The target is an ATPase from Gammaproteobacteria, or possibly one domain of it.

Target sequence: MSQNTSYTSVKRRDRLIKERSIDAYRSERKLPDPTLCQICGAVFTGGRWQWCEALPIEAKETRCPACQRIHDRVPAGYLTLSGTFFNEHRKEIMRLIHNHVERQRTRHPLQRIIDTHIKESGDMEISFTEFHLPKGVGEAVKNAYQGELQIHFPEASGQVRASWSR

Starting nanobody, numbered sequentially rather than by an antibody scheme: EVQLVESGGGQVETGGSLRLSCQASGSVSSIEYMAWFRQRPGKEREFVATIRIGSGSTTYGSSVKGRFTISRDNAKSTVYLQMNSLKPEDTAVYYCYADSFWGASWGQGTQVTVSS

Co-folded model of the target and the binder:
């Protein structure tokens, strides 16, 4: 299925996203141990989602929060990249971003990139399944390439929006 | 980026078989798993089967378990869905899906029609 879903249509609201779990896609709810995400193979065991070498034989089957967000097209957050320096160094900056996310998803199965696209403005927007990623990736880019990083927490949706420019 | 191209759809009688193929191209070394989803008429898209590219581990949706088999050919960057004992309720557009470090990719879909 090909869908043209615009993640840029959400208006920013100035409100802190509380650390409290109000997001319907959070994995903090108790689940049977073990529970298997039949889509991606992540296993909920020991109180958290993990990758396991062998899939459990008798596990409750479900969709993990990351897979739910992907298929509902409801990102937990976004990172926008812009600026002349970004455009001139796009390939190397994207490689840094993908390496960062690869390292994160090894230890945190729910931390993934959903989509990457070029907006009409020429800016690049990356959407993520987990709300810590926009800030973490943005900081990794800023640490490597300087520039300006801003973090916004739109109200009620639980989404995080980061923007980096140089 | 990863691009996906499905093939093998068509029309078949109840009890028959079809084999779908999905070939990936682009940044294929970044793919962690590939999957099939389907959308039946008037229904939401639903999960069919997954295979993890590295380990070969598979999972199946309850409605197809025992009848469908997902497999891979890593040398050709291709996954297959062998669909046996087909039923009219298997009629749907079947979509290939890949998850990679670059994000999620979907194919355009291939129609499978199972006649009574």
């Amino acid at each position: 299925m090909s869908q043209n879903t615009s993640y840029t249509s959400v208006k920013r609201r100035d409100r802190l996203i509380k650390e409290r779990s109000i997001d319907a896609y959070r994995s903090e709810r108790k689940l049977p141990d073990p529970t298997l995400c039949q889509i991606c193979g992540a296993v909920f065991t020991g109180g958290r989602w993990q990758w396991c070498e062998a899939l459990p034989i008798e596990a409750k089957e479900t969709r993990c929060p990351a897979c739910q967000r992907i298929h509902d097209r409801v990102p937990a957050g976004y990172l926008t990249l812009s600026g002349t320096f970004f455009n001139e160094h796009r390939k190397e900056i994207m490689r840094l971003i993908h390496n960062h996310v690869e390292r994160q998803r090894t230890r945190h199965p729910l931390q993934r990139i959903i989509d990457t696209h070029i907006k009409e403005s020429g800016d690049m927007e990356i959407s993520f399944t987990e709300f810590h990623l926009p800030k973490g990736v943005g900081e990794a880019v800023k640490n490597a390439y300087q520039g300006e990083l801003q973090i916004h927490f739109p109200e009620a949706s639980g989404q995080v929006r980061a923007s980096w420019s140089r | 980026e990863v691009q996906l191209v499905e093939s093998g759809g068509g029309q078949v009688e109840t009890g028959g078989s079809l084999r779908l193929s999905c070939q990936a191209s682009g940044s294929v070394s970044s793919i962690e798993y590939m999957a099939w989803f389907r959308q039946r008429p008037g229904k939401e898209r639903e999960f069919v089967a997954t295979i993890r590219i590295g380990s070969g581990s598979t999972t199946y949706g309850s409605s197809v378990k025992g009848r469908f088999t997902i497999s891979r050919d890593n040398a050709k960057s291709t996954v297959y869905l062998q669909m046996n004992s087909l039923k009219p309720e298997d009629t749907a557009v079947y979509y290939c899906y890949a998850d990679s470090f670059w994000g999620a990719s979907w194919g355009q879909g291939t129609q499978v029609t199972v006649s009574s």

All structures and binding effects described here are computed predictions, not experimental measurements.

The variant combining R52Y in CDR2 with W102F in CDR3 is predicted to bind much more weakly than its parent, the starting nanobody. Binder R52 hydrogen-bonds to the backbone of target C40 and rests against target W51. Tyrosine instead bonds to the target backbone at Q38, I39 and G41, while F102 keeps the tryptophan's contact with target H98. Elsewhere, binder E32 loses its salt bridge to target R105. The new hydrogen bonds evidently do not compensate, though neither substitution can be blamed alone.

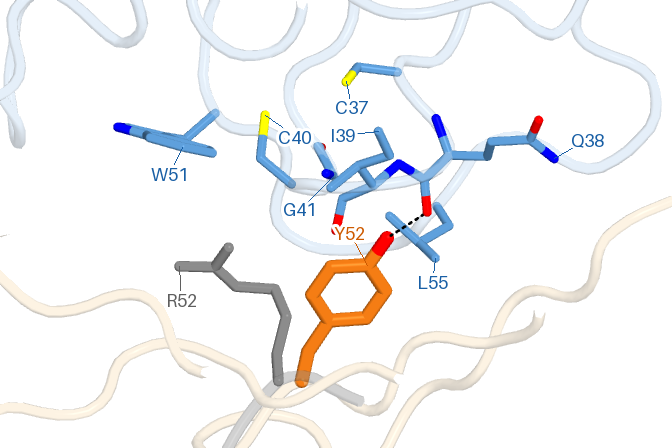
R52Y near target Q38, I39, C40, G41 and W51, with the old side chain gray, the new one orange and target residues blue. Throughout, dashed lines are the polar contacts of just the one model drawn; the discussion ignores those that don't recur across predictions.

With D99L in CDR3, the nanobody is predicted to bind about as tightly as the parent, which is retained. Aspartate forms a salt bridge with target R105, whereas leucine lies against target I70. Binder F101 gains nonpolar contacts, but binder T50 and R52 lose hydrogen bonds to the target backbone. The hydrophobic gains and polar losses may roughly cancel.

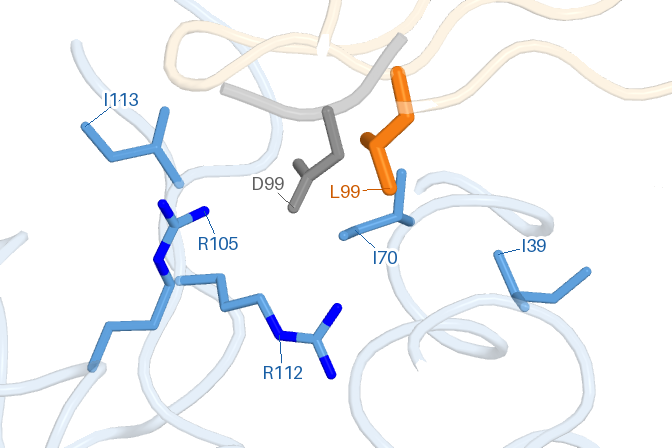
D99L with target I39, I70, R105, R112 and I113.

Pairing T50E in CDR2 with F101L in CDR3 gives a variant predicted to bind much more weakly. In the parent, T50 touches target I39 and hydrogen-bonds to its backbone, and F101 lies against target E102 and R105. The variant cannot be placed reliably, so its contacts are unknown. A charge beside the nonpolar I39 and the loss of an aromatic surface are both plausible costs.

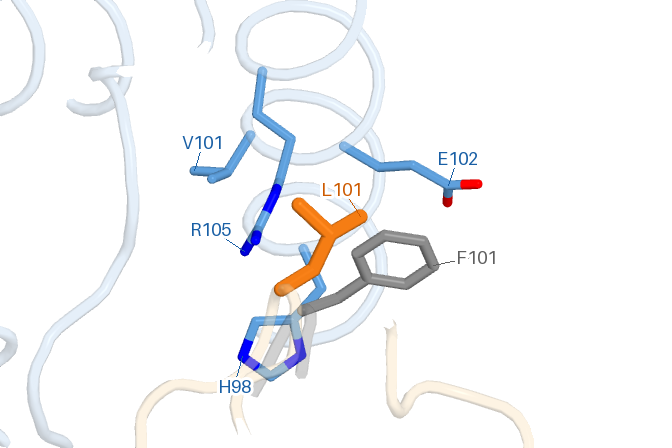
F101L overlaid on the parent's pose, with target H98, V101, E102 and R105.

The CDR3 variant G103V is predicted to bind far more weakly than the parent. Glycine only grazes target I113 and I114, and no dependable pose emerges with valine. A side chain branched at the β-carbon may crowd this site or restrict the backbone shape that the loop needs.

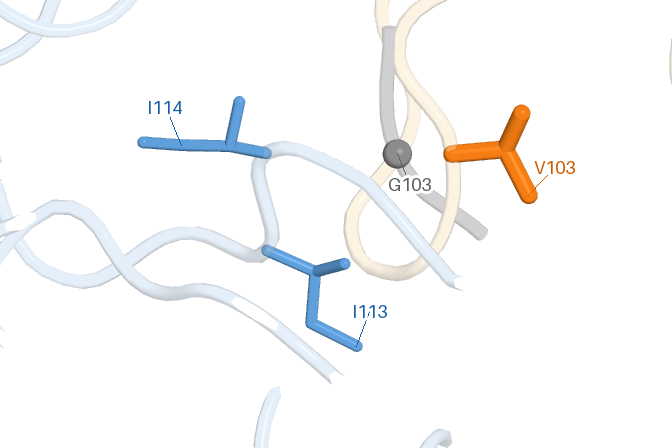
G103V overlaid on the parent's pose, beside target I113 and I114.

Y97F, at the start of CDR3, yields a variant that is predicted to bind more tightly and becomes the parent. Tyrosine contacts target I70 and H71, and phenylalanine keeps the I70 contact. Binder D99 gains a salt bridge to target R112, while the backbone of binder Y60 loses its hydrogen bond to target Q38. The tyrosine hydroxyl has no hydrogen-bond partner on the target, so removing it may make the ring easier to bury against isoleucine.

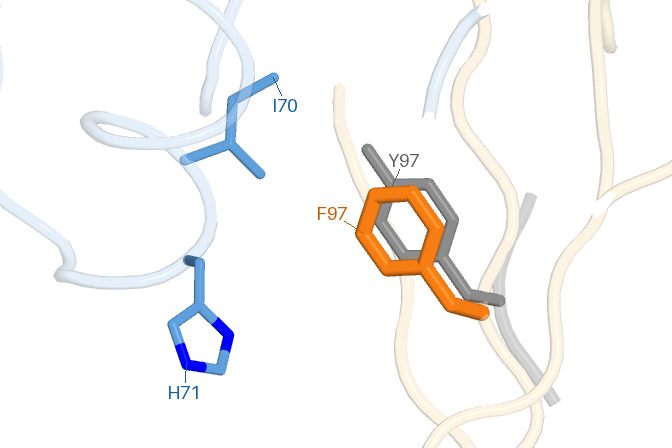
Y97F beside target I70 and H71.

A variant carrying E32P in CDR1 and F101V in CDR3 is predicted to bind more weakly than this new parent. Binder E32 lies against target R105 and forms a salt bridge with it, whereas proline is uncharged and scarcely reaches it. Valine preserves the contacts that F101 makes in this parent, with target H98 and E102. The backbone of binder S100 also loses its hydrogen bond to R105, which suggests a poorer hold on that arginine, although the two substitutions are not separated.

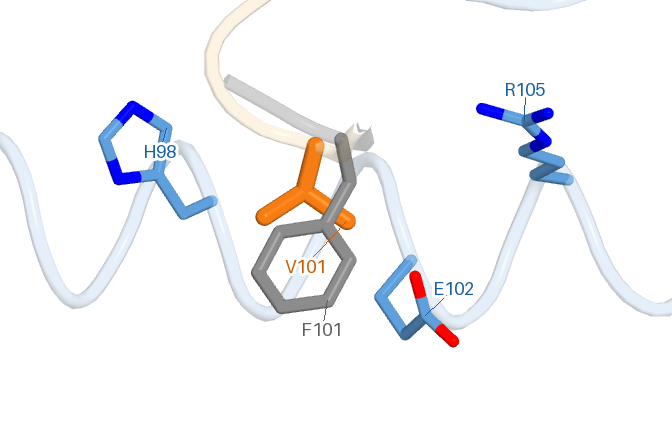
F101V with target H98, E102 and R105.

With Y33L in CDR1, the nanobody is predicted to bind more weakly. Leucine still touches target I39 and C40 but cannot reproduce the tyrosine's hydrogen bond to target R112. CDR2 also loses contact with target W51 and L55, and additional contacts from binder F101 do not make up the difference. Nonpolar bulk alone appears insufficient at this position.

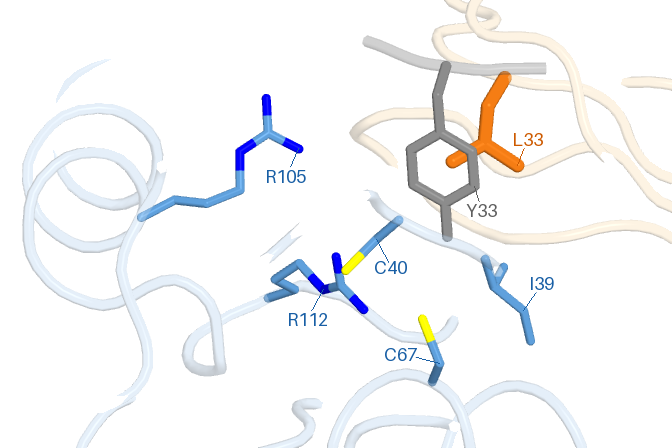
Y33L among target I39, C40, C67, R105 and R112.

The CDR2 substitutions R52S and T58S together give a variant predicted to bind much more weakly. In the parent, R52 engages the target's C40 backbone and W51, while T58 only brushes target L55. The variant's placement is uncertain. Serine is probably too short to do the arginine's work, though a contribution from T58S cannot be excluded.

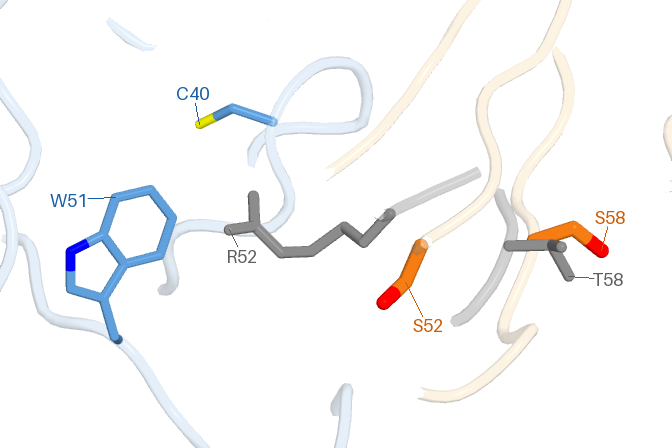
R52S and T58S with target C40 and W51.

A104D in CDR3 produces a variant predicted to bind far more weakly. Binder A104 shares a backbone-to-backbone hydrogen bond with target I114, and the variant has no reliable pose. Such a bond holds the two chains close together, so aspartate may force a larger, charged group into nonpolar surroundings that accommodate a methyl.

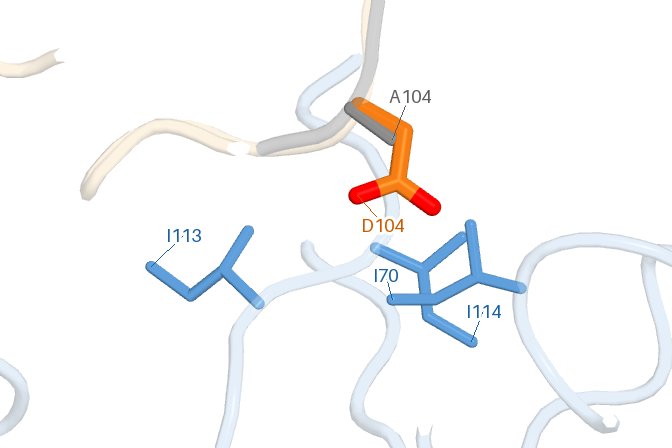
A104D overlaid on the parent's pose, with target I70, I113 and I114.

The CDR3 variant D99I is predicted to bind more weakly than the parent. It exchanges salt bridges with target R105 and R112 for a contact with target I70, and binder F37 and T50 lose interactions with target I39. Since leucine is tolerated here in the starting nanobody, loss of charge is unlikely to be the whole explanation. The β-branch of isoleucine may fit less well, or the aspartate may be worth more now that it also reaches R112.

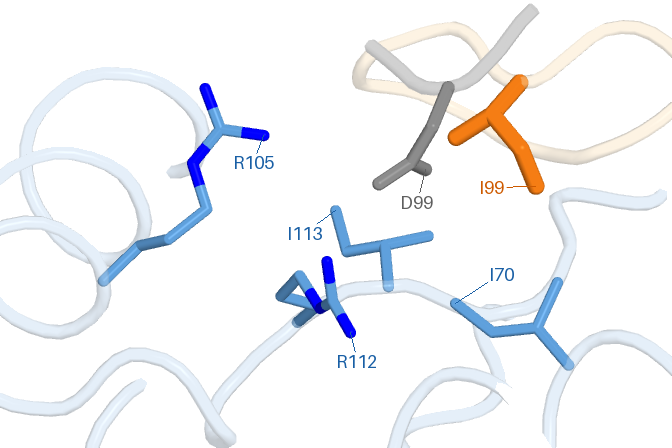
D99I with target I70, R105, R112 and I113.

When Y33F in CDR1 is combined with S100I in CDR3, the nanobody is predicted to bind much more weakly. Phenylalanine stays against target I39 and C40 but lacks the hydroxyl that bonds to target R112. The backbone of binder S100 hydrogen-bonds to target R105, whereas I100 makes no consistent target contact. Binder D99 also loses its salt bridge to R112. The combined loss of polar interactions with these arginines may account for the result.

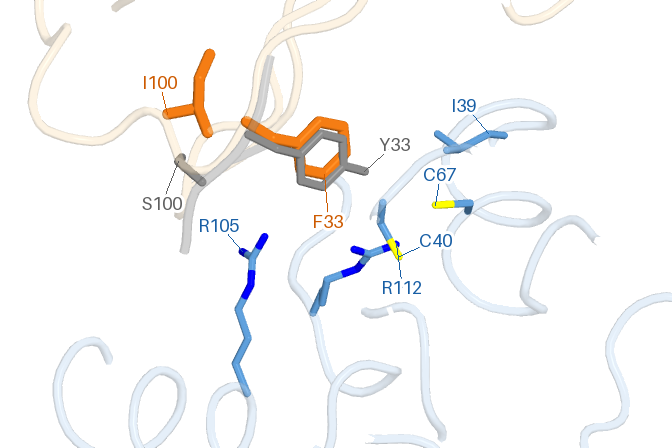
Y33F and S100I with target I39, C40, R105 and R112.

The variant with R52Y and T58S, both in CDR2, is predicted to bind far more weakly. It has no trustworthy pose to compare with the parent, where R52 meets target C40 and W51 and T58 lies at the edge of the interface. Every variant that replaces R52 fares poorly, which points to a role for the arginine, but each also carries a second substitution.

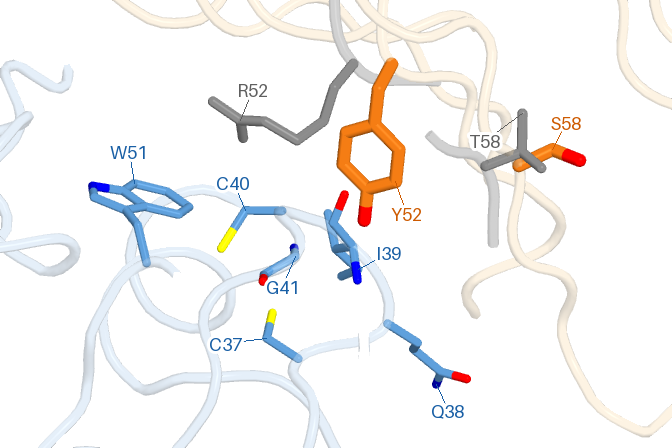
R52Y and T58S near target Q38, I39, C40, G41 and W51.

Introducing S57N and T59V into CDR2 gives a variant predicted to bind much more weakly. Binder S57 contacts target L55, whereas asparagine only skims target E53. Valine resembles threonine in shape and touches target L36 and Q38, but the hydrogen bond from T59 to the Q38 backbone is gone. Binder E32 and S100 also lose interactions with target R105. These losses seem to outweigh new contacts from binder F101 and W102, though each substitution's share is unknown.

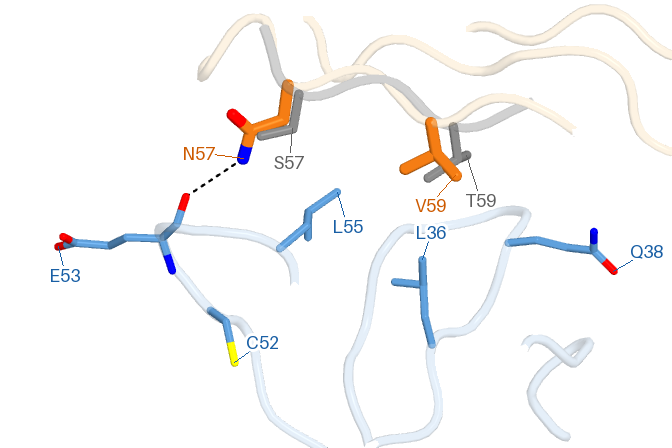
T59V and S57N with target L36, Q38, E53 and L55.

The variant combining D99L and G103S in CDR3 is predicted to bind more tightly and becomes the parent. Leucine gives up the salt bridges to target R105 and R112 and rests on target I70. Serine lightly touches target I114 and D115, where glycine grazes I113 and I114. The pose also shifts. Binder Y33 now hydrogen-bonds to target H71, binder R52 to the backbone of target I39, and the backbone of binder Y60 to target Q38, while some packing by binder E32, Y33 and F37 is lost.

In this arrangement, binder W102 sits among target M94, I97, H98, I113 and T116, and its backbone hydrogen-bonds to T116. The benefit may therefore come from reseating the interface. D99L alone is neutral, but in a nanobody lacking Y97F, so G103S cannot be given sole credit.

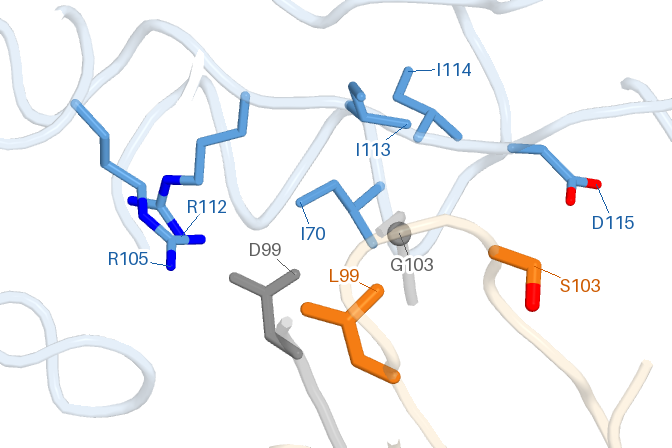
D99L and G103S with target I70, R105, R112, I113, I114 and D115.

With W102I in CDR3, the nanobody is predicted to bind far more weakly than this parent. Tryptophan spans the largely hydrophobic surface between the target helix bearing M94, I97 and H98 and the strand bearing T116. No reliable pose is found with isoleucine, which is also hydrophobic but probably too small and differently shaped to cover the same area.

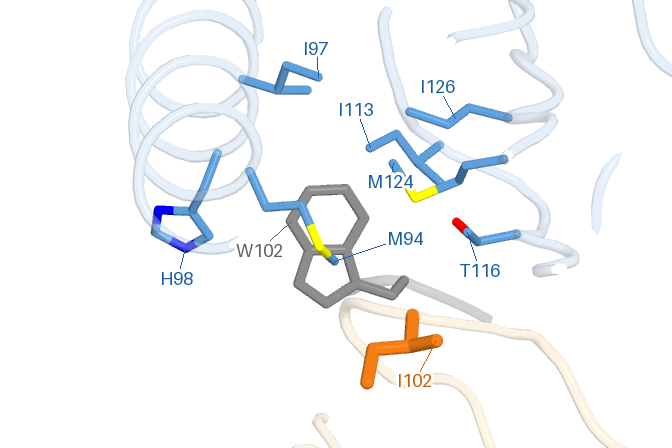
W102I overlaid on the parent's pose, with target M94, I97, H98, I113 and T116.

T59N in CDR2 together with W102Y in CDR3 gives a variant predicted to bind much more weakly. Both replaced residues are well engaged in the parent, T59 with target Q38 and W102 with the surface around target H98 and T116. The variant's contacts cannot be determined. Asparagine may miss the threonine's hydrogen-bond geometry, and tyrosine offers a smaller ring with a polar tip, so either could contribute.

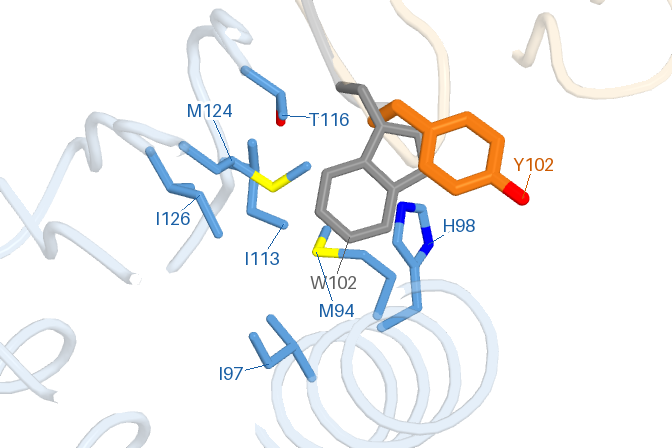
W102Y with target M94, I97, H98, I113 and T116.

The best design overall carries Y97F, D99L and G103S. It is predicted to bind much more tightly than the starting nanobody, and its interface is modelled with confidence.

Final sequence: EVQLVESGGGQVETGGSLRLSCQASGSVSSIEYMAWFRQRPGKEREFVATIRIGSGSTTYGSSVKGRFTISRDNAKSTVYLQMNSLKPEDTAVYYCFALSFWSASWGQGTQVTVSS

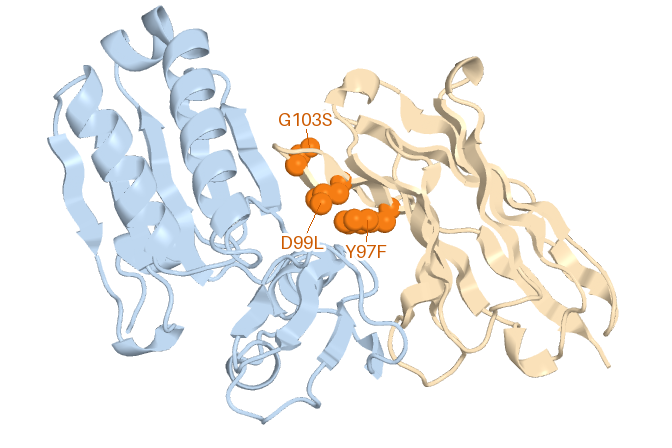
The whole final complex, with the target pale blue, the binder pale orange and the side chains changed by Y97F, D99L and G103S as orange spheres.

The predictions favor a binder whose CDR3 covers the target's nonpolar surface with large hydrophobic side chains. Binder W102 lies against target M94, I97, H98, I113 and T116, binder F101 against target H98, V101, E102 and I113, and binder F97 and L99 against target I70. The backbones of binder W102 and A104 pair with the target strand at T116 and I114, and small residues appear to suit binder positions 103 and 104. Leucine at 99 is favored in combination with F97 and S103.

Around this core, the predictions favor keeping specific polar partners. Binder E32 and K65 form salt bridges with target R105 and E61, respectively, and binder Y33 offers both a ring for target I39 and a hydrogen bond for target H71. Binder R52 and T59 bond to the target's loop backbone at I39 and Q38. Framework aromatics complete the interface, with F47 on target Q38 and I39, and F37 and W106 on target H71.

Single substitutions argue against β-branched residues at binder positions 99, 102 and 103, aspartate at 104 and leucine at 33. The case against replacing binder E32, T50, R52, T59, S100 or F101 is less certain because it rests on paired substitutions. Added contacts alone are a poor guide, since several variants gain them while losing existing hydrogen bonds or salt bridges and are predicted to bind more weakly.